The target is a DUF4288 domain-containing protein from Verrucomicrobiae, and the sequence used may represent a single domain of it.

Target sequence: MYSNYSSRLVYWANVEFSYEPGSRHHGEYEGGFVYCFVQASDARDALEQFQIEFAGRKLGIRFIEFISLYADVPWQSEKDQLHYDKIAARASTSEEVIFDSFEIYERR

The site combined β-strands bearing aromatic and acidic side chains with neighbouring loops and a largely polar helical segment. The binder was a nanobody (VHH), numbered here sequentially rather than by an antibody scheme.

Starting binder sequence: QLQLVESGGGLVQAGGSMRLSCAASGSFRGRKVGWHRQAPGKQRELVAAIDDDGTTYDDSVKGRFTISRDNTKNTVYLQMNSLKVEDTAVYYCARQHTLTKEWAYWGQGTQVTVSS

Modelled complex:
């Protein structure tokens, strides 16, 4: 039965990254973190799409804190929910990976 | 990987003061950080926590301990005043997982010993 499903739902992740050679900020900043959102059939599919997108931007994935179905989030903050709901809604109508704001680490 | 490094522990007389530091390899912005402690034979307990919205404290340390944050240095501090022998413990810095809200990332700890 699994092979008959083609539904896609919004997944999201918190990704820590480095600026690799060829990226806009390479040599200026070491990296940072960002929340990213994508329509996917499961977490493995979402991971693959994130990996492709980060590679295309010359961003090295250093750590993925989580990849989860967005609908499953047990929100504790209405402010946060309202913020991320908007991004998830954009992702739900897009074939692209949608990013929240990049949080860039300062140099040492 | 995210690394948390505590410093500032040592030996202090009761009534004295001490400041602990927790330095991170990444930003604390948008994250909750807590100081925990574990005395010999006891369970680890949350002492103080800080996030973008404010601070919280265990009742046993209110008025004596102050948690603060310097985002430009990616460092969280615990100022401990009026120290008591029962404050003797290993103190750990920890950061919450941003999804599950569990304390997921821990430093190695720093010993605080309060002598009478």
């Amino acid at each position: 039965m699994y092979s008959n499903y083609s539904s896609r739902l919004v997944y999201w992740a918190n990704v820590e990254f480095s600026y690799e050679p060829g990226s806009r900020h390479h040599g200026e900043y070491e990296g940072g973190f960002v929340y990213c959102f994508v329509q996917a059939s499961d977490a493995r599919d979402a991971l693959e799409q994130f990996q492709i997108e980060f590679a295309g931007r010359k961003l090295g994935i250093r750590f993925i804190e989580f990849i989860s179905l967005y609908a499953d989030v047990p929100w504790q903050s209405e402010k946060d929910q309202l913020h991320y709901d908007k991004i998830a809604a954009r992702a739900s109508t897009s074939e692209e990976v949608i990013f929240d704001s990049f949080e860039i680490y300062e140099r040492r | 990987q995210l690394q948390l490094v505590e410093s500032g522990g040592g030996l202090v007389q009761a009534g004295g003061s001490m400041r602990l530091s927790c330095a991170a390899s990444g930003s604390f912005r948008g994250r909750k950080v807590g100081w925990h402690r574990q005395a010999p034979g006891k369970q680890r307990e949350l002492v103080a926590a800080i996030d973008d919205d404010g601070t919280t404290y265990d009742d046993s340390v209110k008025g004596r301990f102050t948690i603060s944050r310097d985002n430009t240095k990616n460092t969280v501090y615990l100022q401990m005043n009026s120290l008591k022998v029962e404050d003797t413990a290993v103190y750990y810095c920890a950061r919450q997982h941003t999804l599950t809200k569990e304390w997921a990332y821990w430093g190695q700890g720093t010993q605080v010993t309060v002598s009478s």

All structures and changes in binding were computed from predictions of each variant's interface, and none was measured.

In the starting model, the binder's CDR3 surrounded target Glu65, with a salt bridge from Arg95, hydrogen bonds from Thr98 and Tyr105, and packing from His97. Binder His97 and Leu99 lay against target Phe66. In CDR1, Ser27 and Arg31 rested on target Tyr105 and Phe33, respectively.

## Step 1: p.Arg29Leu + p.Thr98Pro

Variant p.Arg29Leu + p.Thr98Pro gave a large loss of predicted affinity relative to the starting design. Binder Arg29, in CDR1, had only grazed target Phe33 and Glu103, whereas Thr98 had hydrogen-bonded to target Glu65 through both side chain and backbone. The variant could not be placed reliably and was discarded.

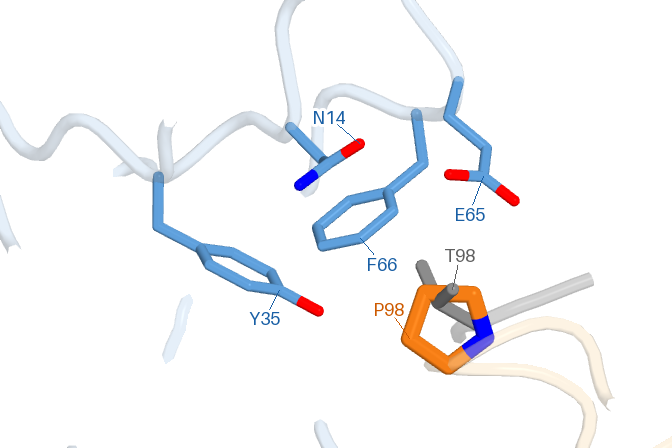
Close-up of p.Thr98Pro, with the old side chain gray, the new one orange and target Asn14, Tyr35, Glu65 and Phe66 blue. The close-ups each come from a single predicted structure, whose polar contacts are dashed; some don't hold up in repeat predictions, and the text doesn't count them.

## Step 2: p.Thr98Pro

The computed verdict on p.Thr98Pro alone was greatly reduced binding, again without a reliable pose. Proline has neither a hydroxyl nor a backbone NH, which suggested that the starting pose depended on the hydrogen bonds to target Glu65. The starting design was retained.

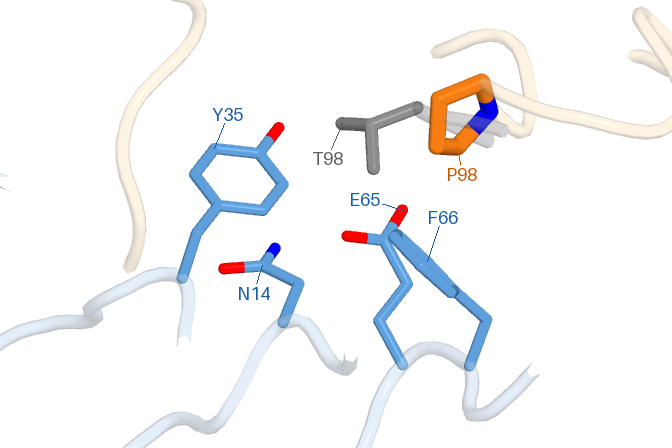
Mutation p.Thr98Pro beside target Asn14, Tyr35, Glu65 and Phe66.

## Step 3: p.Ser27Phe + p.His97Met + p.Thr98Arg

The model indicated that p.Ser27Phe + p.His97Met + p.Thr98Arg severely weakened the interface, and the set was dropped. It replaced residues touching target Tyr105, Glu65 and Phe66, and no credible complex emerged. Losing binder Thr98 may again have mattered, but its share was not isolated.

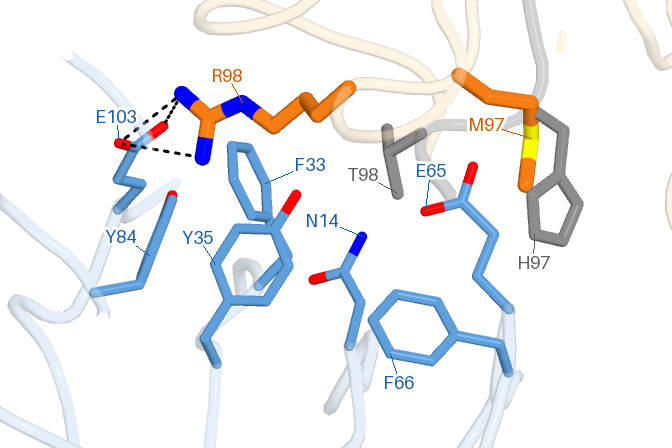
Mutations p.His97Met + p.Thr98Arg among target residues including Tyr35, Glu65 and Phe66.

## Step 4: p.Arg29Leu + p.Gly30Arg

When introduced into CDR1, p.Arg29Leu + p.Gly30Arg improved predicted binding, giving the best design so far. Binder Gly30 had lacked a stable contact, but the long, cationic Arg30 formed a salt bridge with target Glu103. Leu29 only brushed the target, and binder Thr98 gained a hydrogen bond to target Tyr35. Charge pairing plausibly helped, although neither mutation was tested alone.

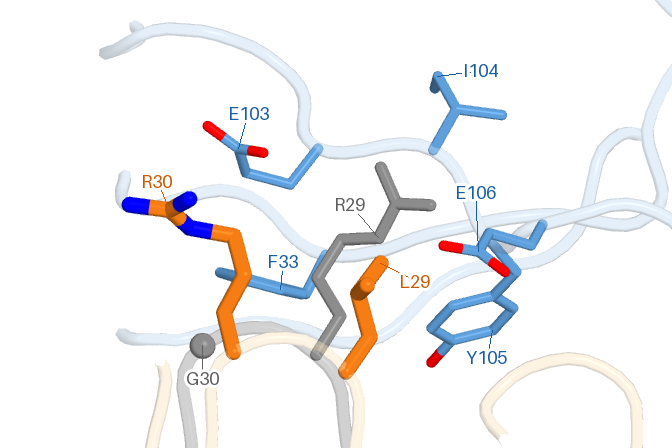
Mutations p.Arg29Leu + p.Gly30Arg near target Phe33, Glu103 and Tyr105, with the old binder superposed on the new pose.

## Step 5: p.Asp52Ser

On this prediction, p.Asp52Ser would make binding weaker, so it was set aside. Neither side chain at this CDR2 position touched the target consistently. The binder lost the Arg30 salt bridge to target Glu103 and the Thr98 bond to target Tyr35, for reasons the local contacts did not explain.

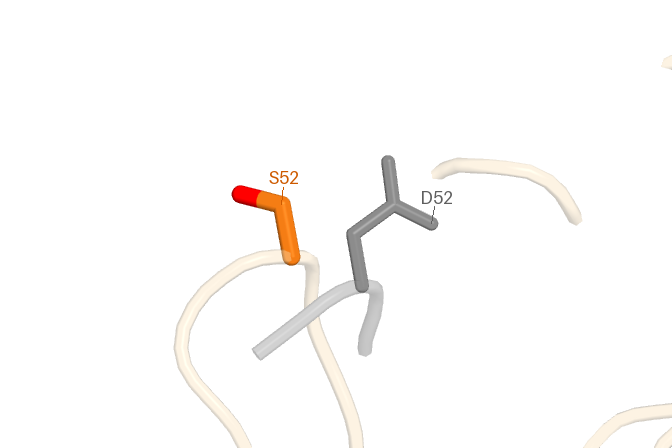
Mutation p.Asp52Ser, with no target residue close enough to draw.

## Step 6: p.Arg31Ser + p.Thr98Val + p.Leu99Gln

Variant p.Arg31Ser + p.Thr98Val + p.Leu99Gln showed a steep fall in predicted affinity and was rejected. Binder Arg31 had paired with target Glu16, Thr98 had hydrogen-bonded to target Asn14, Tyr35 and Glu65, and Leu99 had lain against target Trp12, Phe66 and Val73. A charge, a hydroxyl and a hydrophobic side chain disappeared together, leaving no dependable pose.

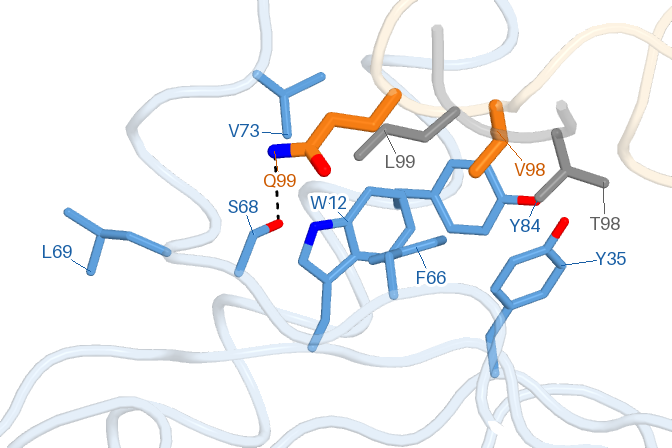
Mutations p.Thr98Val + p.Leu99Gln with target residues including Trp12, Tyr35, Phe66 and Val73.

## Step 7: p.Val33Phe + p.Asp52Ser + p.Lys101Asn

For p.Val33Phe + p.Asp52Ser + p.Lys101Asn, the computed verdict was improved binding, and all three entered the best design so far. Binder Ser52 now hydrogen-bonded to target Asp80, and Asn101 in CDR3 packed against target Gln76, which lysine had only skimmed. Position 33 in CDR1 made no lasting contact before or after.

The pose also shifted. Binder Gln1, Leu2 and Ser27 gained contacts with target Glu16, Phe33 and Asn14, respectively, while Ser27 left target Tyr105 and Arg31 left target Phe33. Binder Arg30 moved from target Glu103 to His83 and Tyr84. Since p.Asp52Ser had been unfavourable alone, its value apparently depended on context.

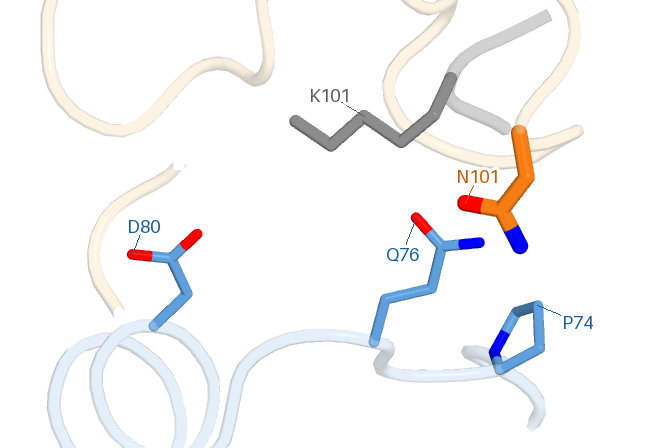
Mutation p.Lys101Asn beside target Pro74, Gln76 and Asp80.

## Step 8: p.Asp53Leu + p.Asn101Asp

In the model, p.Asp53Leu + p.Asn101Asp greatly weakened the interface and was not kept. Binder Asp53, in CDR2, had hydrogen-bonded to target Ser77 and the backbone of Glu78 and Lys79, at the start of a helix, where exposed NH groups suit a carboxylate. Leucine cannot make those bonds, and binder Asp101 added negative charge beside an acidic surface. Without a trustworthy pose, both explanations remained tentative.

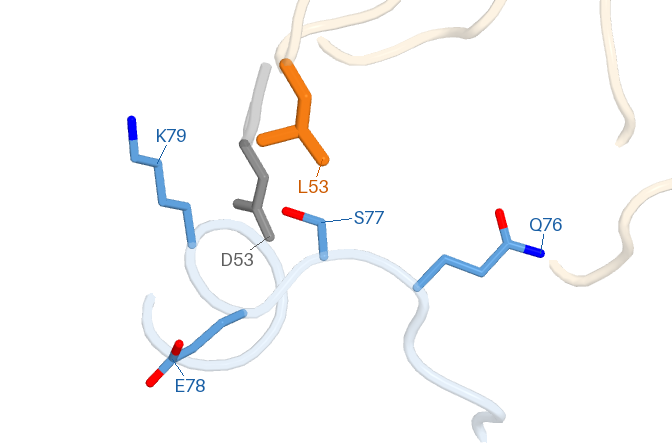
Mutation p.Asp53Leu with target Gln76, Ser77, Glu78 and Lys79.

## Step 9: p.Ser27Asp + p.Arg30Tyr

Introducing p.Ser27Asp + p.Arg30Tyr impaired predicted binding, and the pair was dropped. Binder Asp27 kept the bond to target Asn14 and added a backbone bond to target Glu103, but its charge lay near both Glu103 and Glu65, suggesting repulsion. Binder Tyr30 packed against target Asp80, His83 and Tyr84 without arginine's hydrogen bond to His83.

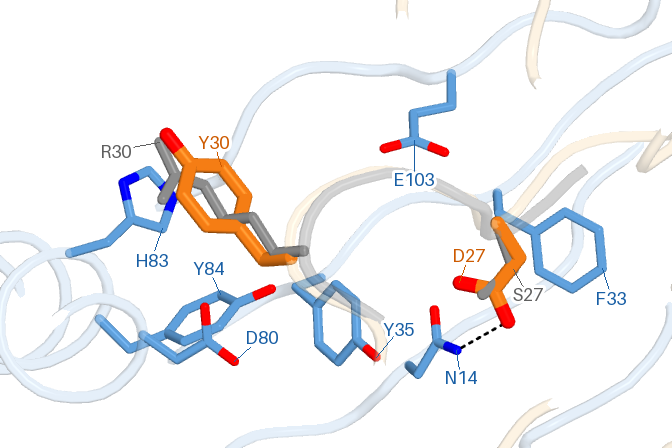
Mutations p.Ser27Asp + p.Arg30Tyr among target residues including Asn14, His83, Tyr84 and Glu103.

## Step 10: p.Arg30Tyr + p.Asp53Glu + p.His97Phe

As predicted here, p.Arg30Tyr + p.Asp53Glu + p.His97Phe would make binding much weaker, and it was rejected. Binder Glu53 preserved aspartate's contacts. Tyr30 and Phe97 still packed but lost hydrogen bonds to target His83 and the Glu65 backbone, respectively. Binder Thr98 also lost its bond to target Tyr35 and its backbone bond to Glu65. Added packing elsewhere apparently could not compensate.

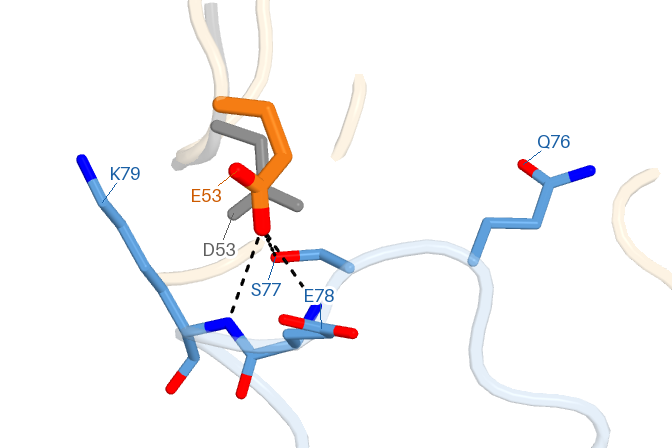
Mutation p.Asp53Glu beside target Gln76, Ser77, Glu78 and Lys79.

## Step 11: p.Asp51Tyr

Variant p.Asp51Tyr lost predicted affinity and was discarded. Binder Asp51, in CDR2, had made no persistent contact, and tyrosine merely grazed target Gln76. Binder Arg30 gained a salt bridge to target Asp80, so the contacts did not account for the loss.

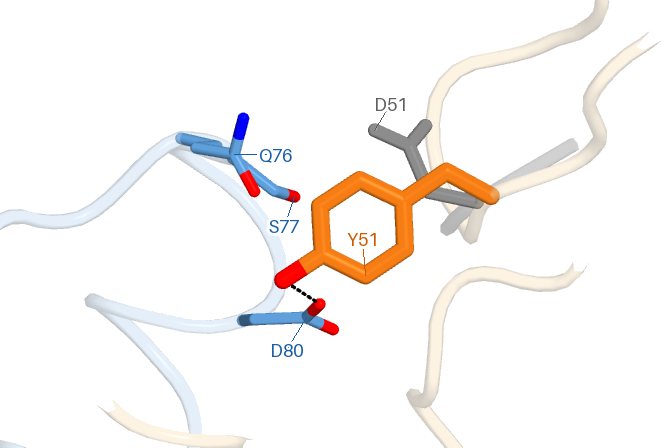
Mutation p.Asp51Tyr near target Gln76, Ser77 and Asp80.

## Step 12: p.Ala104Ile

The computed verdict on p.Ala104Ile was essentially unchanged binding. Neither residue at this CDR3 position engaged the target consistently, so the added hydrophobic bulk presumably found no partner. Alanine was retained.

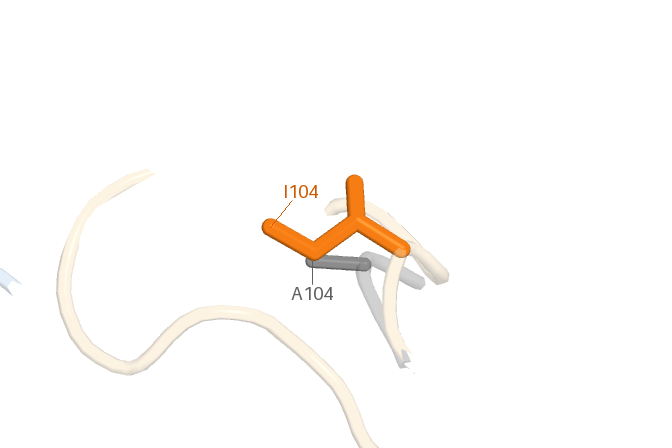
Mutation p.Ala104Ile, with no target residue within drawing distance.

## Step 13: p.Leu29Val + p.Arg30Glu

According to the model, p.Leu29Val + p.Arg30Glu sharply weakened the interface, and neither was kept. Binder Val29 lost leucine's packing and backbone bond to target Glu103, and the adjacent bond from binder Phe28 also disappeared. Binder Glu30 gave up target His83 and Tyr84 and sat near target Asp80. Both charge repulsion and a loosened CDR1 could have contributed.

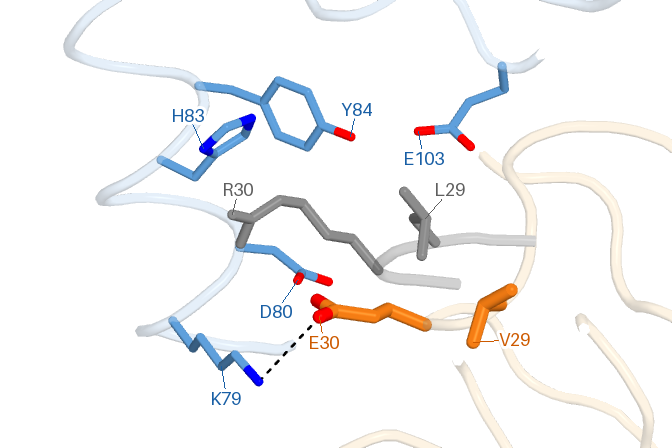
Mutations p.Leu29Val + p.Arg30Glu with target Lys79, Asp80, His83, Tyr84 and Glu103.

## Step 14: p.Thr98Ile + p.Asn101Gly

When introduced together, p.Thr98Ile + p.Asn101Gly had little effect on predicted binding and were not carried forward. Binder Ile98 lost threonine's hydrogen bonds but packed against target Trp12, Phe66 and Trp75, while Gly101 scarcely reached target Gln76. New salt bridges from binder Arg30 to target Asp80 and from Arg31 to target Glu65 may have offset the losses.

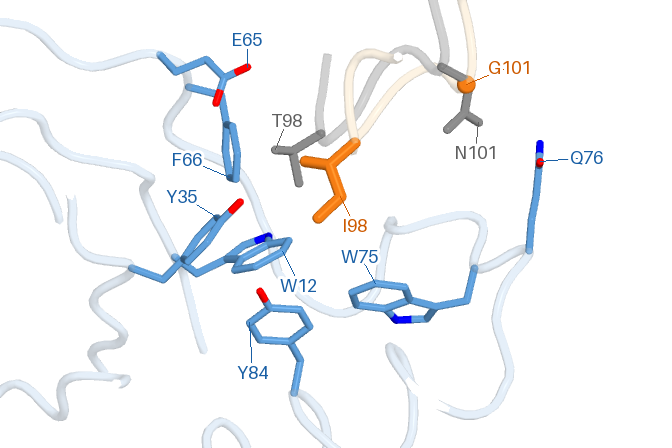
Mutations p.Thr98Ile + p.Asn101Gly among target residues including Trp12, Phe66, Trp75 and Gln76.

## Step 15: p.Tyr105Asn

On this prediction, p.Tyr105Asn would leave binding about the same, and tyrosine stayed. The shorter CDR3 side chain no longer bonded to or packed against target Glu65, and binder Arg95 lost its salt bridge there. Binder Arg31 paired with that glutamate instead, and Arg30 with target Asp80, suggesting compensation.

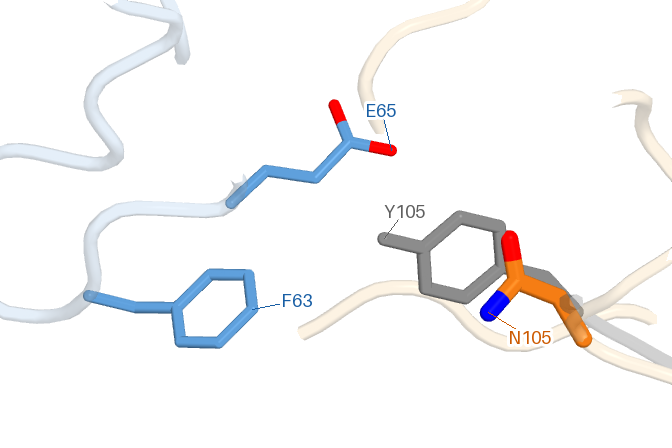
Mutation p.Tyr105Asn beside target Phe63 and Glu65.

## Step 16: p.Phe28Arg

Variant p.Phe28Arg suffered a large loss of predicted affinity and was rejected. The CDR1 arginine kept the backbone bond to target Glu103 and added packing against target Tyr35, a salt bridge to Asp100 and a bond to the Ser101 backbone. However, binder Ser27 lost target Asn14 and Phe33, and Leu29 lost its backbone bond to target Glu103. The neighbours' losses seemingly outweighed the gains.

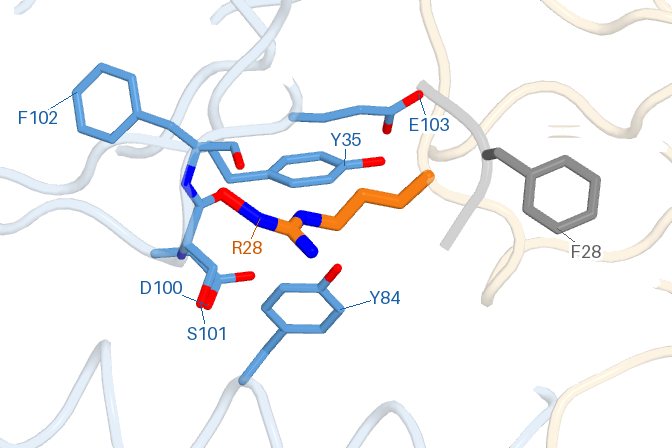
Mutation p.Phe28Arg with target residues including Tyr35, Asp100, Ser101 and Glu103.

## Step 17: p.Thr98Pro

The computed verdict on p.Thr98Pro in this background was improved binding, giving a new best design so far. Proline kept only the packing against target Phe66, giving up Trp12 and the bonds to Tyr35 and Glu65. Binder Arg31 released target Tyr35 and Tyr84 and replaced binder Arg95 in pairing with target Glu65, which binder Leu2 now also touched. Binder Arg30 bridged to target Asp80.

The same mutation had been strongly unfavourable in step 2. The pose adopted in step 7 probably made threonine's bonds dispensable, and proline may then have helped by stiffening CDR3.

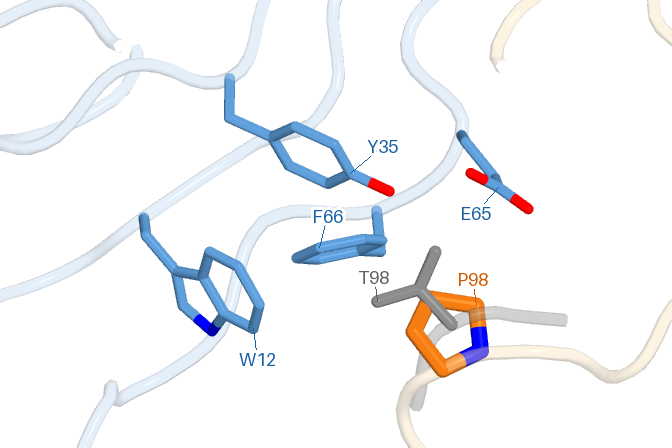
Mutation p.Thr98Pro beside target Trp12, Tyr35, Glu65 and Phe66.

## Step 18: p.Asp53Arg

The model indicated that p.Asp53Arg greatly weakened the interface, so aspartate was retained. Arginine contacted target Gln76 and Ser77 but lost the hydrogen bonds to Ser77 and the Glu78 and Lys79 backbone, consistent with a cation being poorly suited to the start of a helix. Binder Arg31 also lost its salt bridge to target Glu65, and Asn101 its bond to target Pro74.

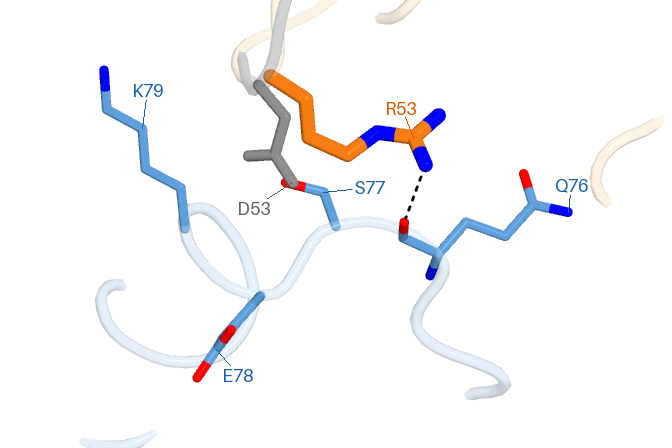
Mutation p.Asp53Arg with target Gln76, Ser77, Glu78 and Lys79.

## Final design

The overall best design came from step 17 and carried p.Arg29Leu + p.Gly30Arg + p.Val33Phe + p.Asp52Ser + p.Thr98Pro + p.Lys101Asn. Its predicted binding was far better than the starting design's, and its interface was modelled with confidence.

Final binder sequence: QLQLVESGGGLVQAGGSMRLSCAASGSFLRRKFGWHRQAPGKQRELVAAIDSDGTTYDDSVKGRFTISRDNTKNTVYLQMNSLKVEDTAVYYCARQHPLTNEWAYWGQGTQVTVSS

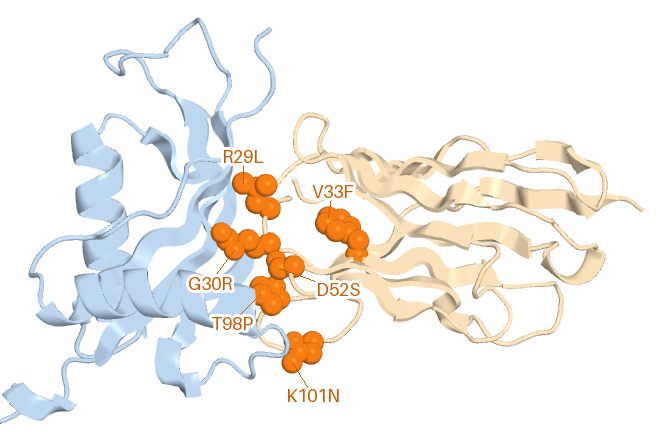
The final complex, with the target pale blue, the binder pale orange and side chains differing from the start as orange spheres.

The predictions favoured a binder that engaged this target with all three CDRs. In CDR1, they favoured cations facing acidic residues, with Arg30 at target Asp80 and Arg31 at target Glu65. A small, neutral Ser27 bonded to target Asn14, and the backbone of binder positions 28 and 29 held target Glu103. In CDR2, they favoured a carboxylate at position 53 against target Ser77 to Lys79, with Ser52 bonding to target Asp80.

Nonpolar packing covered the target's aromatic strand residues. Binder His97, Pro98 and Leu99 surrounded target Phe66, Leu99 also reached target Trp12, and framework Leu2 lay against target Phe33 and Phe63. Binder positions 104 and 105 tolerated the substitutions tried, while position 98 favoured threonine in the starting pose and proline in the shifted one.

The predictions argued against arginine at binder positions 28 and 53 and tyrosine at 51. Less directly, because they appeared only in combinations, acidic residues at 27, 30 and 101 were also disfavoured. New side-chain contacts generally did not repay the loss of the hydrogen bonds anchoring CDR1 and CDR2.